# Mutating a minibinder against a DUF7709 domain-containing protein

Let's begin with the starting design, a helical minibinder of 93 residues that rests its first and third helices against a DUF7709 domain-containing protein.

Here is the target, possibly one domain of the full protein: MRAEDVLADDTNEATFDGVTVRKGTVGAFLANVRVWSDSTASKDDQLLAEREIIQSLPALKAIGLLDVFEPKDFRLRELIAKAGVPQ

And here is the starting binder: SMREVEISIIAALIMEEAAFAVEAEKGLDEAKEKIKEYMEEIRKIAGESPELIEFAAEILFVVIRRIKPKSKETKEFLEKLKELVEEIFGESS

This is the structural model for those sequences.
Amino acid sequence: MRAEDVLADDTNEATFDGVTVRKGTVGAFLANVRVWSDSTASKDDQLLAEREIIQSLPALKAIGLLDVFEPKDFRLRELIAKAGVPQ
Amino acid sequence: SMREVEISIIAALIMEEAAFAVEAEKGLDEAKEKIKEYMEEIRKIAGESPELIEFAAEILFVVIRRIKPKSKETKEFLEKLKELVEEIFGESS
């Protein structure tokens, strides 16, 4: 799930420290985490959600979300760390 | 708890809304009203639990304090958000 899939609105883009971010990115991230962590979801769905999570990390960092919210899930924290998102 | 998770999810949505309004320096009044609706939703989730009300206020203050104002207008916007937290989750002055 991508930001434009959740609440698409072409007028809701902004640039944070050189990163263009669409409004709806947080909602898409949360939806992807739910699928990614759901052991009953198909393997294909979980892999797609993982890719979408990784792709959204620069935007989440740029808006400051990752500085405020620490995921409780150890696997998610490890995924974020391994993706190498700049501080 | 499940209610703490639910509150945190909405707080993250508040952070996105506020950060966009500050960065764009546009739609500050509209963003404030949407954020107020989110805060009222959190307040309903917290119910009459003093622990959840305090948790919600604390996370919202953390969220708001992490957003750097870009102008006098965006600084005033962030101060208004802090006032809303006090109004909805605390004692009004």

Helix 1 makes most of the contacts. Its F20 lies against the target's strands, its E16 hydrogen bonds to the target's backbone, and its E17 pairs with a lysine. Helices 1 and 3 together cover a hydrophobic patch around target V68 and F69.

Every structure and every effect I describe comes from a computer prediction of the interface, and none is measured. Each step makes one mutation in the parent sequence, by which I mean the best design so far.

## E to K at position 4

Binder E4, early in helix 1, only grazes target K72, and this step reverses its charge. Against the parent sequence, the mutation likely ties on predicted binding. The lysine finds no lasting partner, which suggests that charge matters little at this edge. We keep E4.

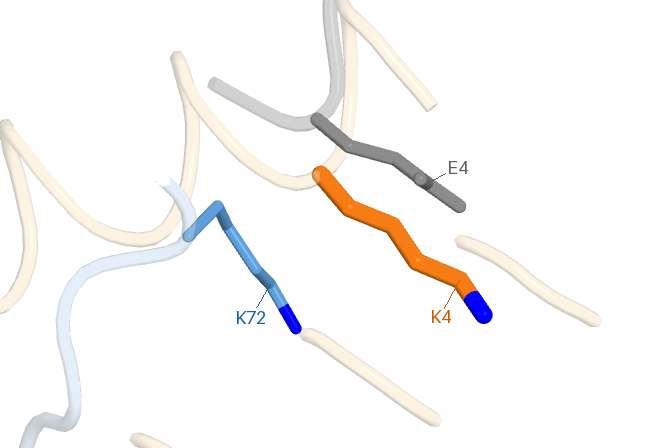
E to K at position 4 near target K72, with the old side chain in gray, the new one in orange and the target in blue. The close-ups each come from a single predicted structure, whose polar contacts are dashed; a bond that most other predictions lack is treated as absent in the text.

## F to R at position 20

Further along helix 1, binder F20 nestles against target E13, A14, F16, V21, R22 and K23. It seems that arginine here is unfavorable to predicted binding. The variant cannot be placed reliably on the target, so I can only infer that a charged group is a poor substitute for a nonpolar ring. F20 stays.

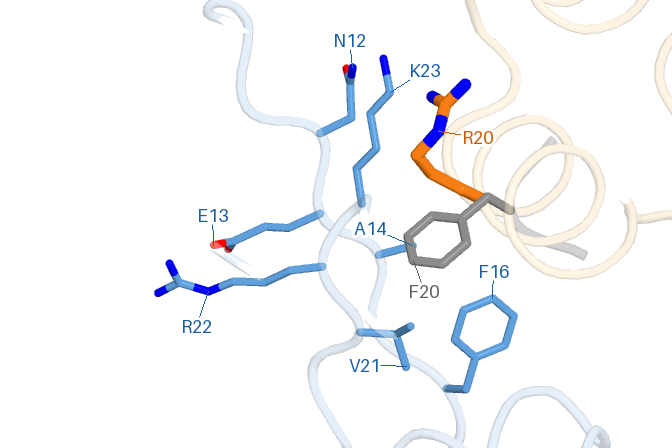
F to R at position 20, with target F16, V21 and R22.

## F to Q at position 20

Now glutamine, neutral but polar, replaces that same ring on the target's strands. The predicted direction for binding is downward. Again no dependable arrangement emerges. Losing hydrophobic surface may be costly even when no charge is added, and we keep phenylalanine.

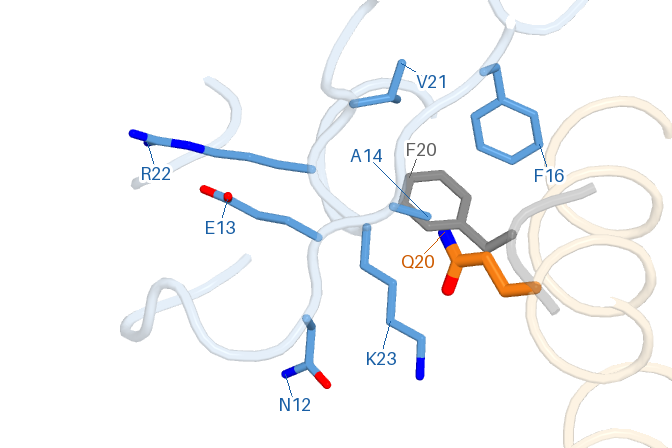
F to Q at position 20, with target A14, F16 and V21.

## F to W at position 20

What about a larger aromatic where binder F20 meets target F16 and V21? With tryptophan, the binder is expected to bind less avidly than the parent sequence. Its placement is uncertain, but perhaps the double ring is the wrong shape for this site. We leave it behind.

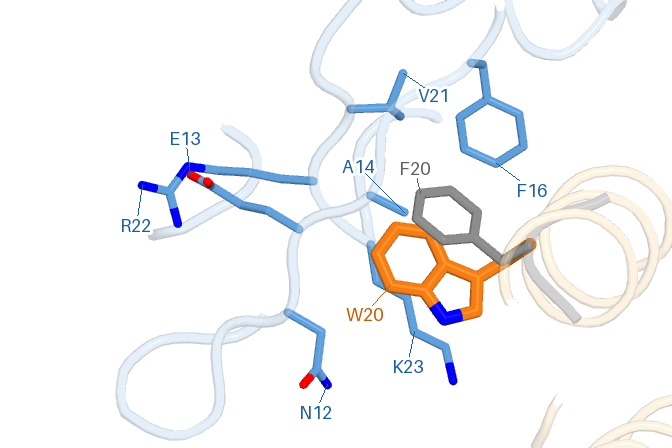
F to W at position 20, with target F16, V21 and K23.

## V to K at position 62

Over on helix 3, binder V62 just brushes target V68. Lysine here appears highly beneficial to predicted binding, and K62 enters the parent sequence.

The new side chain lies against V68. Remember that lysine has a long hydrocarbon stem beneath its charge. It plausibly reaches a surface that valine can hardly touch, while keeping its tip near water.

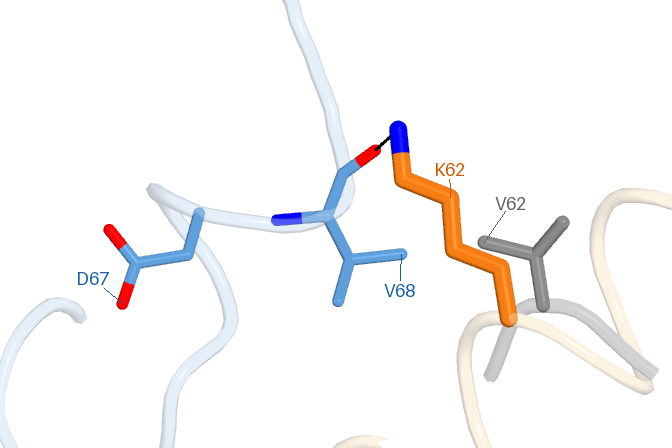
V to K at position 62, with target D67 and V68.

## E to P at position 17

Binder E17, in helix 1, forms a salt bridge with target K23. Against the parent sequence, proline likely loses heavily on predicted binding. There is no trustworthy complex to inspect. Proline removes the charge and lacks the backbone hydrogen a helix relies on, so either could contribute. E17 stays.

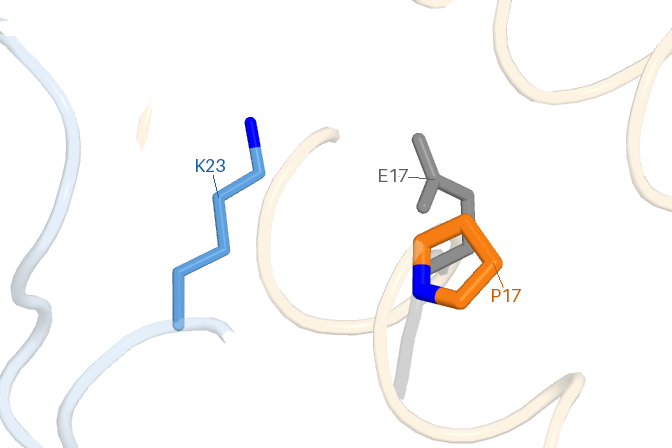
E to P at position 17, with target K23.

## R to Y at position 66

In the current parent sequence, R66 on helix 3 makes a salt bridge with target D67 and leans on V68. It seems that tyrosine in its place is favorable to predicted binding, so we carry Y66 forward with K62.

The tyrosine hydrogen bonds to D67 and lies across target G64, D67 and V68, while binder M15 picks up contact with target F69. My reading is that the ring adds packing surface without giving up a polar link to the aspartate.

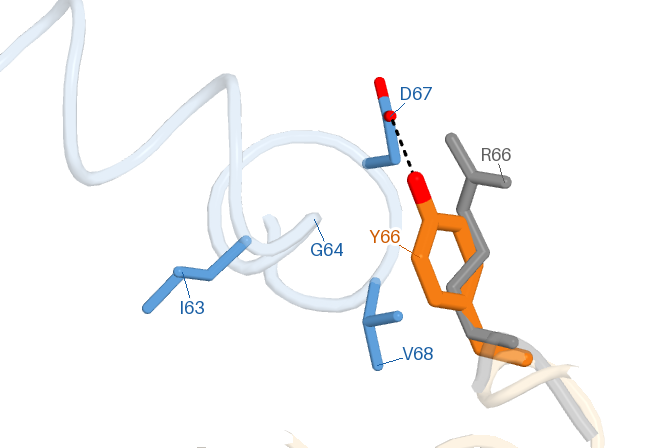
R to Y at position 66, with target G64, D67 and V68.

## E to D at position 16

Binder E16, in helix 1, hydrogen bonds to the backbone of target G24, T25 and V26, where a target helix begins. Aspartate shortens it by one carbon. Predicted binding moves sharply downward.

Only the bond to G24 survives, and binder F20 loses touch with target V21. The start of a helix offers exposed backbone NH groups to a carboxylate, and it apparently takes glutamate's reach to engage them fully. We keep E16.

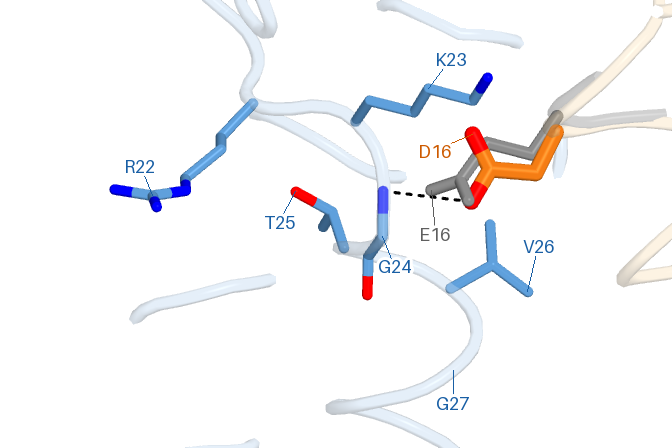
E to D at position 16, with target G24, T25 and V26.

## M to F at position 15

Next door, binder M15 sits against target G64, L65, V68 and F69. With phenylalanine, the binder is expected to bind about as avidly as the parent sequence.

The ring keeps those neighbors and adds target I63. However, binder S8 leaves target F69, and a salt bridge that the parent sequence now makes from E4 to target K72 disappears. Gains and losses may cancel, and M15 remains.

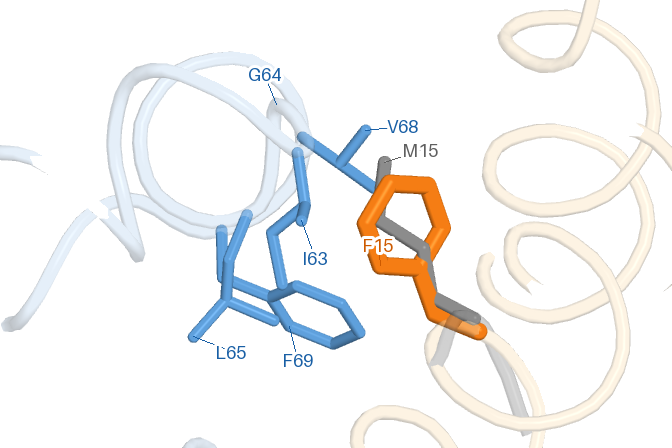
M to F at position 15, with target I63, L65, V68 and F69.

## F to M at position 20

We return to binder F20, on the surface around target F16 and V21, and try methionine. The mutation appears inconsequential for predicted binding.

Methionine touches the same target residues as the ring. Elsewhere, binder E17 gains packing against target K23, and binder L13 loses target L30. A flexible hydrophobic chain seems able to stand in for the aromatic, though we retain F20.

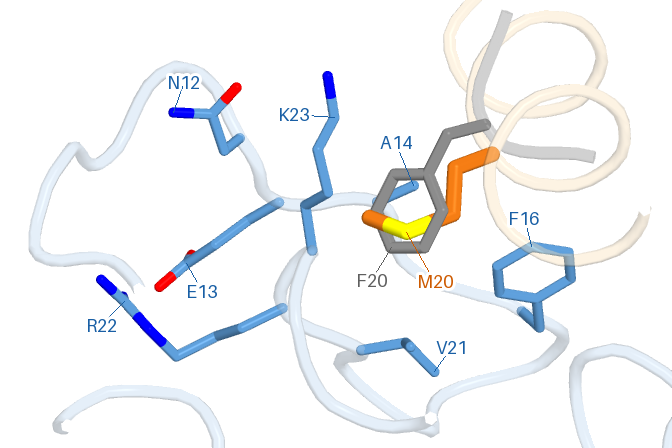
F to M at position 20, with target F16, V21, R22 and K23.

## E to R at position 16

Here arginine replaces the binder glutamate that holds the backbone of target G24, T25 and V26. Against the parent sequence, it likely loses by a wide margin on predicted binding. Arginine still touches target K23 and V26, but the hydrogen bonds vanish, presumably because it donates where an acceptor is needed. E16 stays.

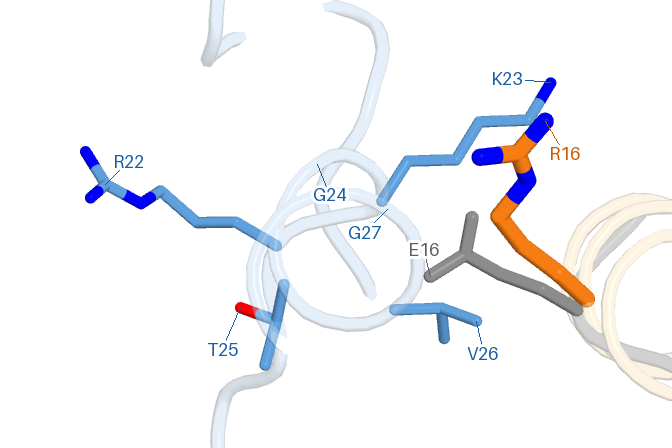
E to R at position 16, with target K23 through V26.

## I to W at position 59

Binder I59, on helix 3, rests against target F69. It seems that tryptophan here is unfavorable to predicted binding.

It reaches both V68 and F69, yet on helix 1, binder E4, S8 and L13 lose their respective contacts with target K72, F69 and L30. The added bulk may nudge that helix out of place. We keep I59.

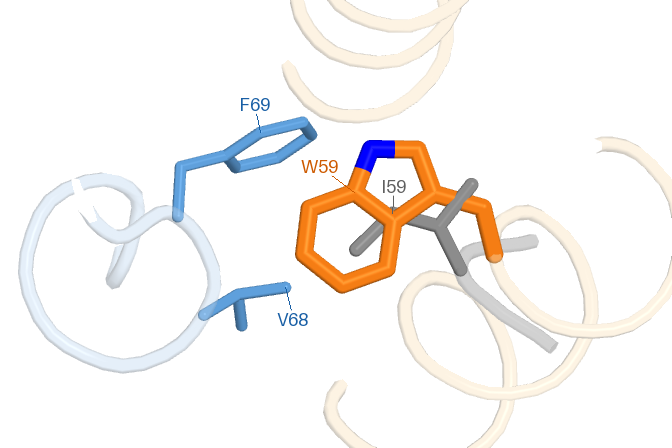
I to W at position 59, with target V68 and F69.

## V to S at position 63

One turn along, binder V63 also meets target F69, and this step makes it serine. The predicted direction for binding is downward. Serine only skims V68 and F69, and binder L13 loses target L30. A small polar group probably fills this hydrophobic space poorly, so valine remains.

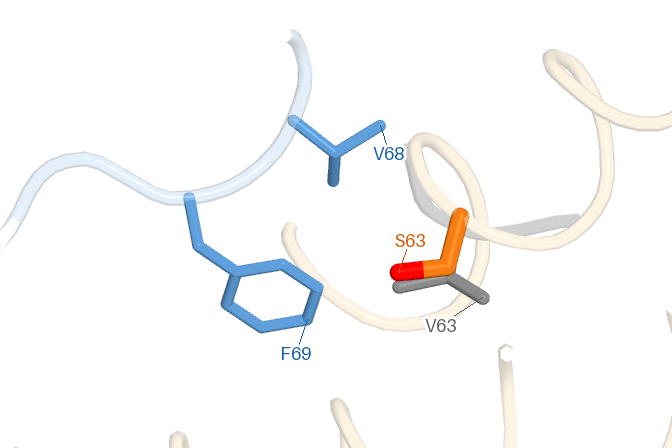
V to S at position 63, with target V68 and F69.

## F to H at position 20

Binder F20 spans two stretches of the target, one around A14 and one around V21. With histidine there, the binder is expected to bind far less avidly than the parent sequence. Histidine holds target V21, R22 and K23 but gives up E13, A14 and F16. Its smaller, more polar ring seems unable to bridge the site, and F20 stays.

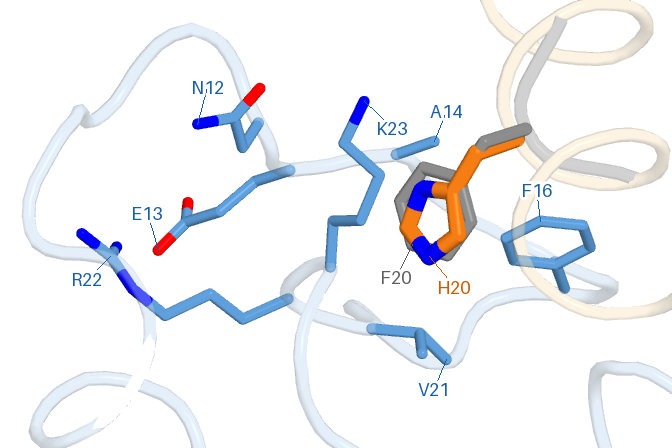
F to H at position 20, with target E13, A14, F16 and V21.

## E to W at position 17

Now tryptophan replaces binder E17, the salt bridge partner of target K23. The mutation appears strongly detrimental to predicted binding.

Tryptophan hardly reaches K23, and binder S8 and L13 lose target F69 and L30, respectively. Taken with proline, this suggests that the charge pair matters, although both replacements also change the local shape. We keep E17.

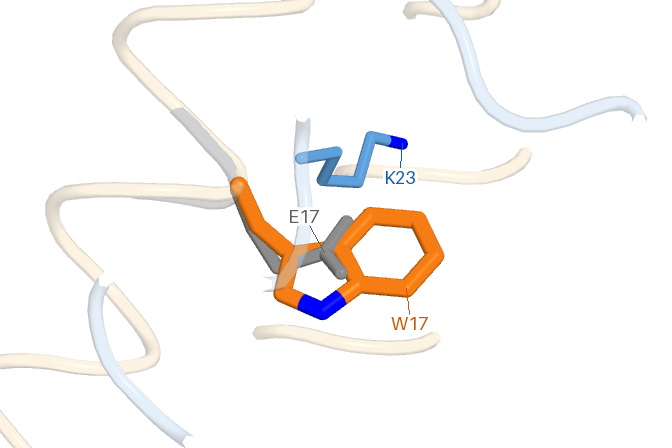
E to W at position 17, with target K23.

## V to Y at position 63

This time binder V63, against target F69, becomes tyrosine. Compared with the parent sequence, it likely loses a great deal on predicted binding.

Tyrosine contacts V68 and F69, and binder A12 gains target L65, but binder S8, A11 and A12 all part from F69. The ring may crowd helix 1 away from that residue. With serine in mind, a compact hydrophobic group looks like the fit, and V63 stays.

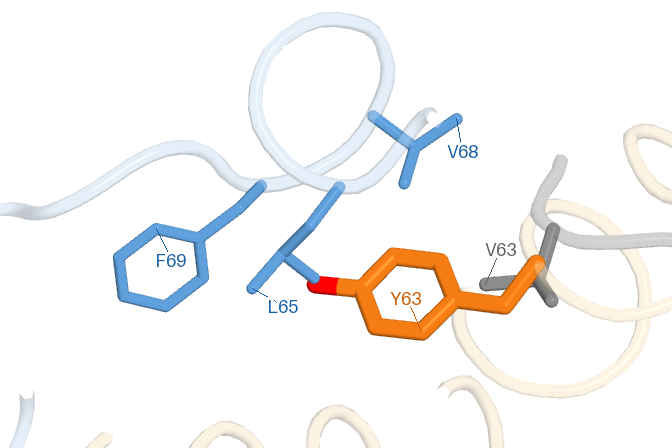
V to Y at position 63, with target L65, V68 and F69.

## I to N at position 9

Binder I9, in helix 1, lies against target L30. It seems that asparagine, placed in the parent sequence, is highly favorable to predicted binding, and we carry N9 forward.

Asparagine touches the same leucine, so the contacts do not explain the gain. A polar side chain might suit a partly exposed position, but that is a guess.

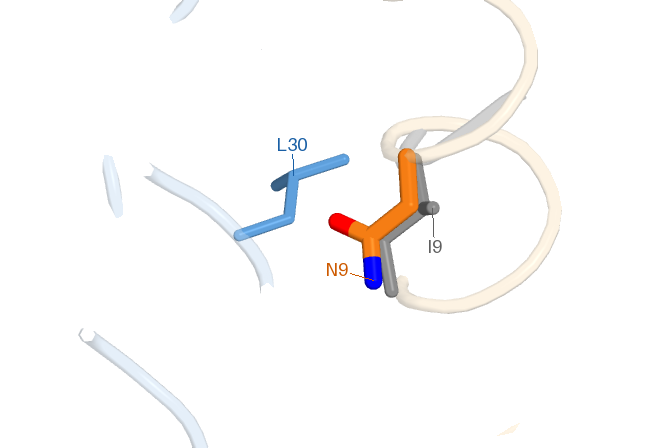
I to N at position 9, with target L30.

## E to P at position 16

Proline now replaces binder E16, which hydrogen bonds to the backbone of target G24, T25 and V26. Predicted binding heads steeply downward. The variant has no reliable placement. Proline cannot make those side-chain bonds and may also bend helix 1, so E16 remains.

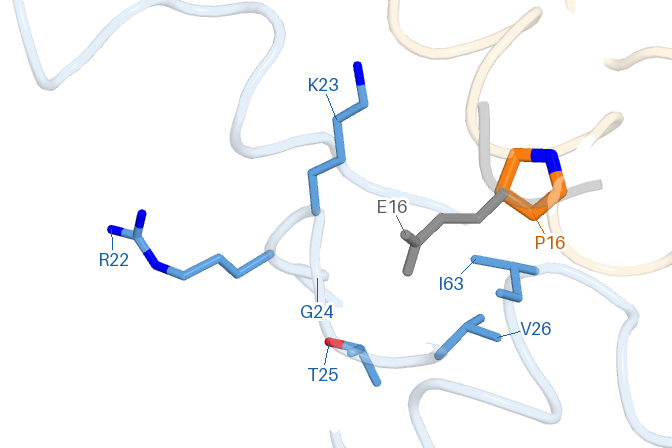
E to P at position 16, with the variant laid onto the earlier design's pose beside target G24, T25 and V26.

## What this target wants from a binder

The best design combines V to K at position 62, R to Y at position 66 and I to N at position 9. It is predicted to bind far better than the start, with a confidently modelled interface.

Here is its sequence: SMREVEISNIAALIMEEAAFAVEAEKGLDEAKEKIKEYMEEIRKIAGESPELIEFAAEILFKVIRYIKPKSKETKEFLEKLKELVEEIFGESS

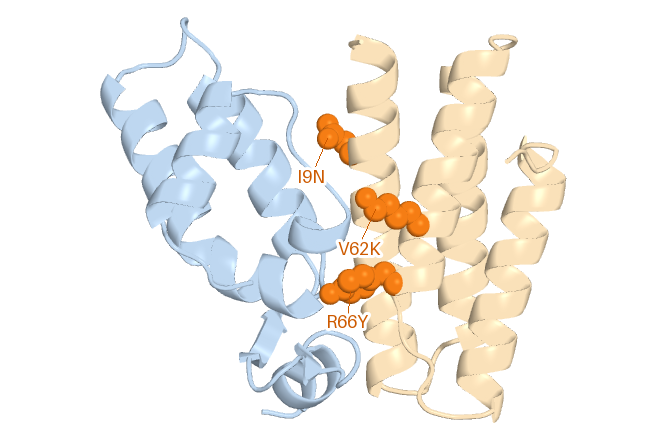
The whole final complex, with the target in pale blue, the binder in pale orange and the side chains that differ from the start as orange spheres.

So what should you take away? On binder helix 1, the predictions favor glutamate at position 16, long enough to reach the target's backbone, and glutamate at 17, opposite target K23. Position 20 calls for a hydrophobic side chain about the size of phenylalanine or methionine, and either of those also serves at 15. Asparagine is preferred to isoleucine at 9, for reasons that remain unclear.

On helix 3, they favor modest hydrophobic residues, I59 and V63, against target F69. Longer side chains suit the neighboring positions. Binder K62 lies along target V68 and, in the final complex, hydrogen bonds to its backbone, while binder Y66 combines ring packing with a hydrogen bond to target D67.

The predictions argue against proline or loss of the acid at 16 and 17, a shorter acid at 16, polar residues at 20 and 63, and oversized rings at 20, 59 and 63. When a bigger side chain gains a contact, always check what the rest of the binder gives up.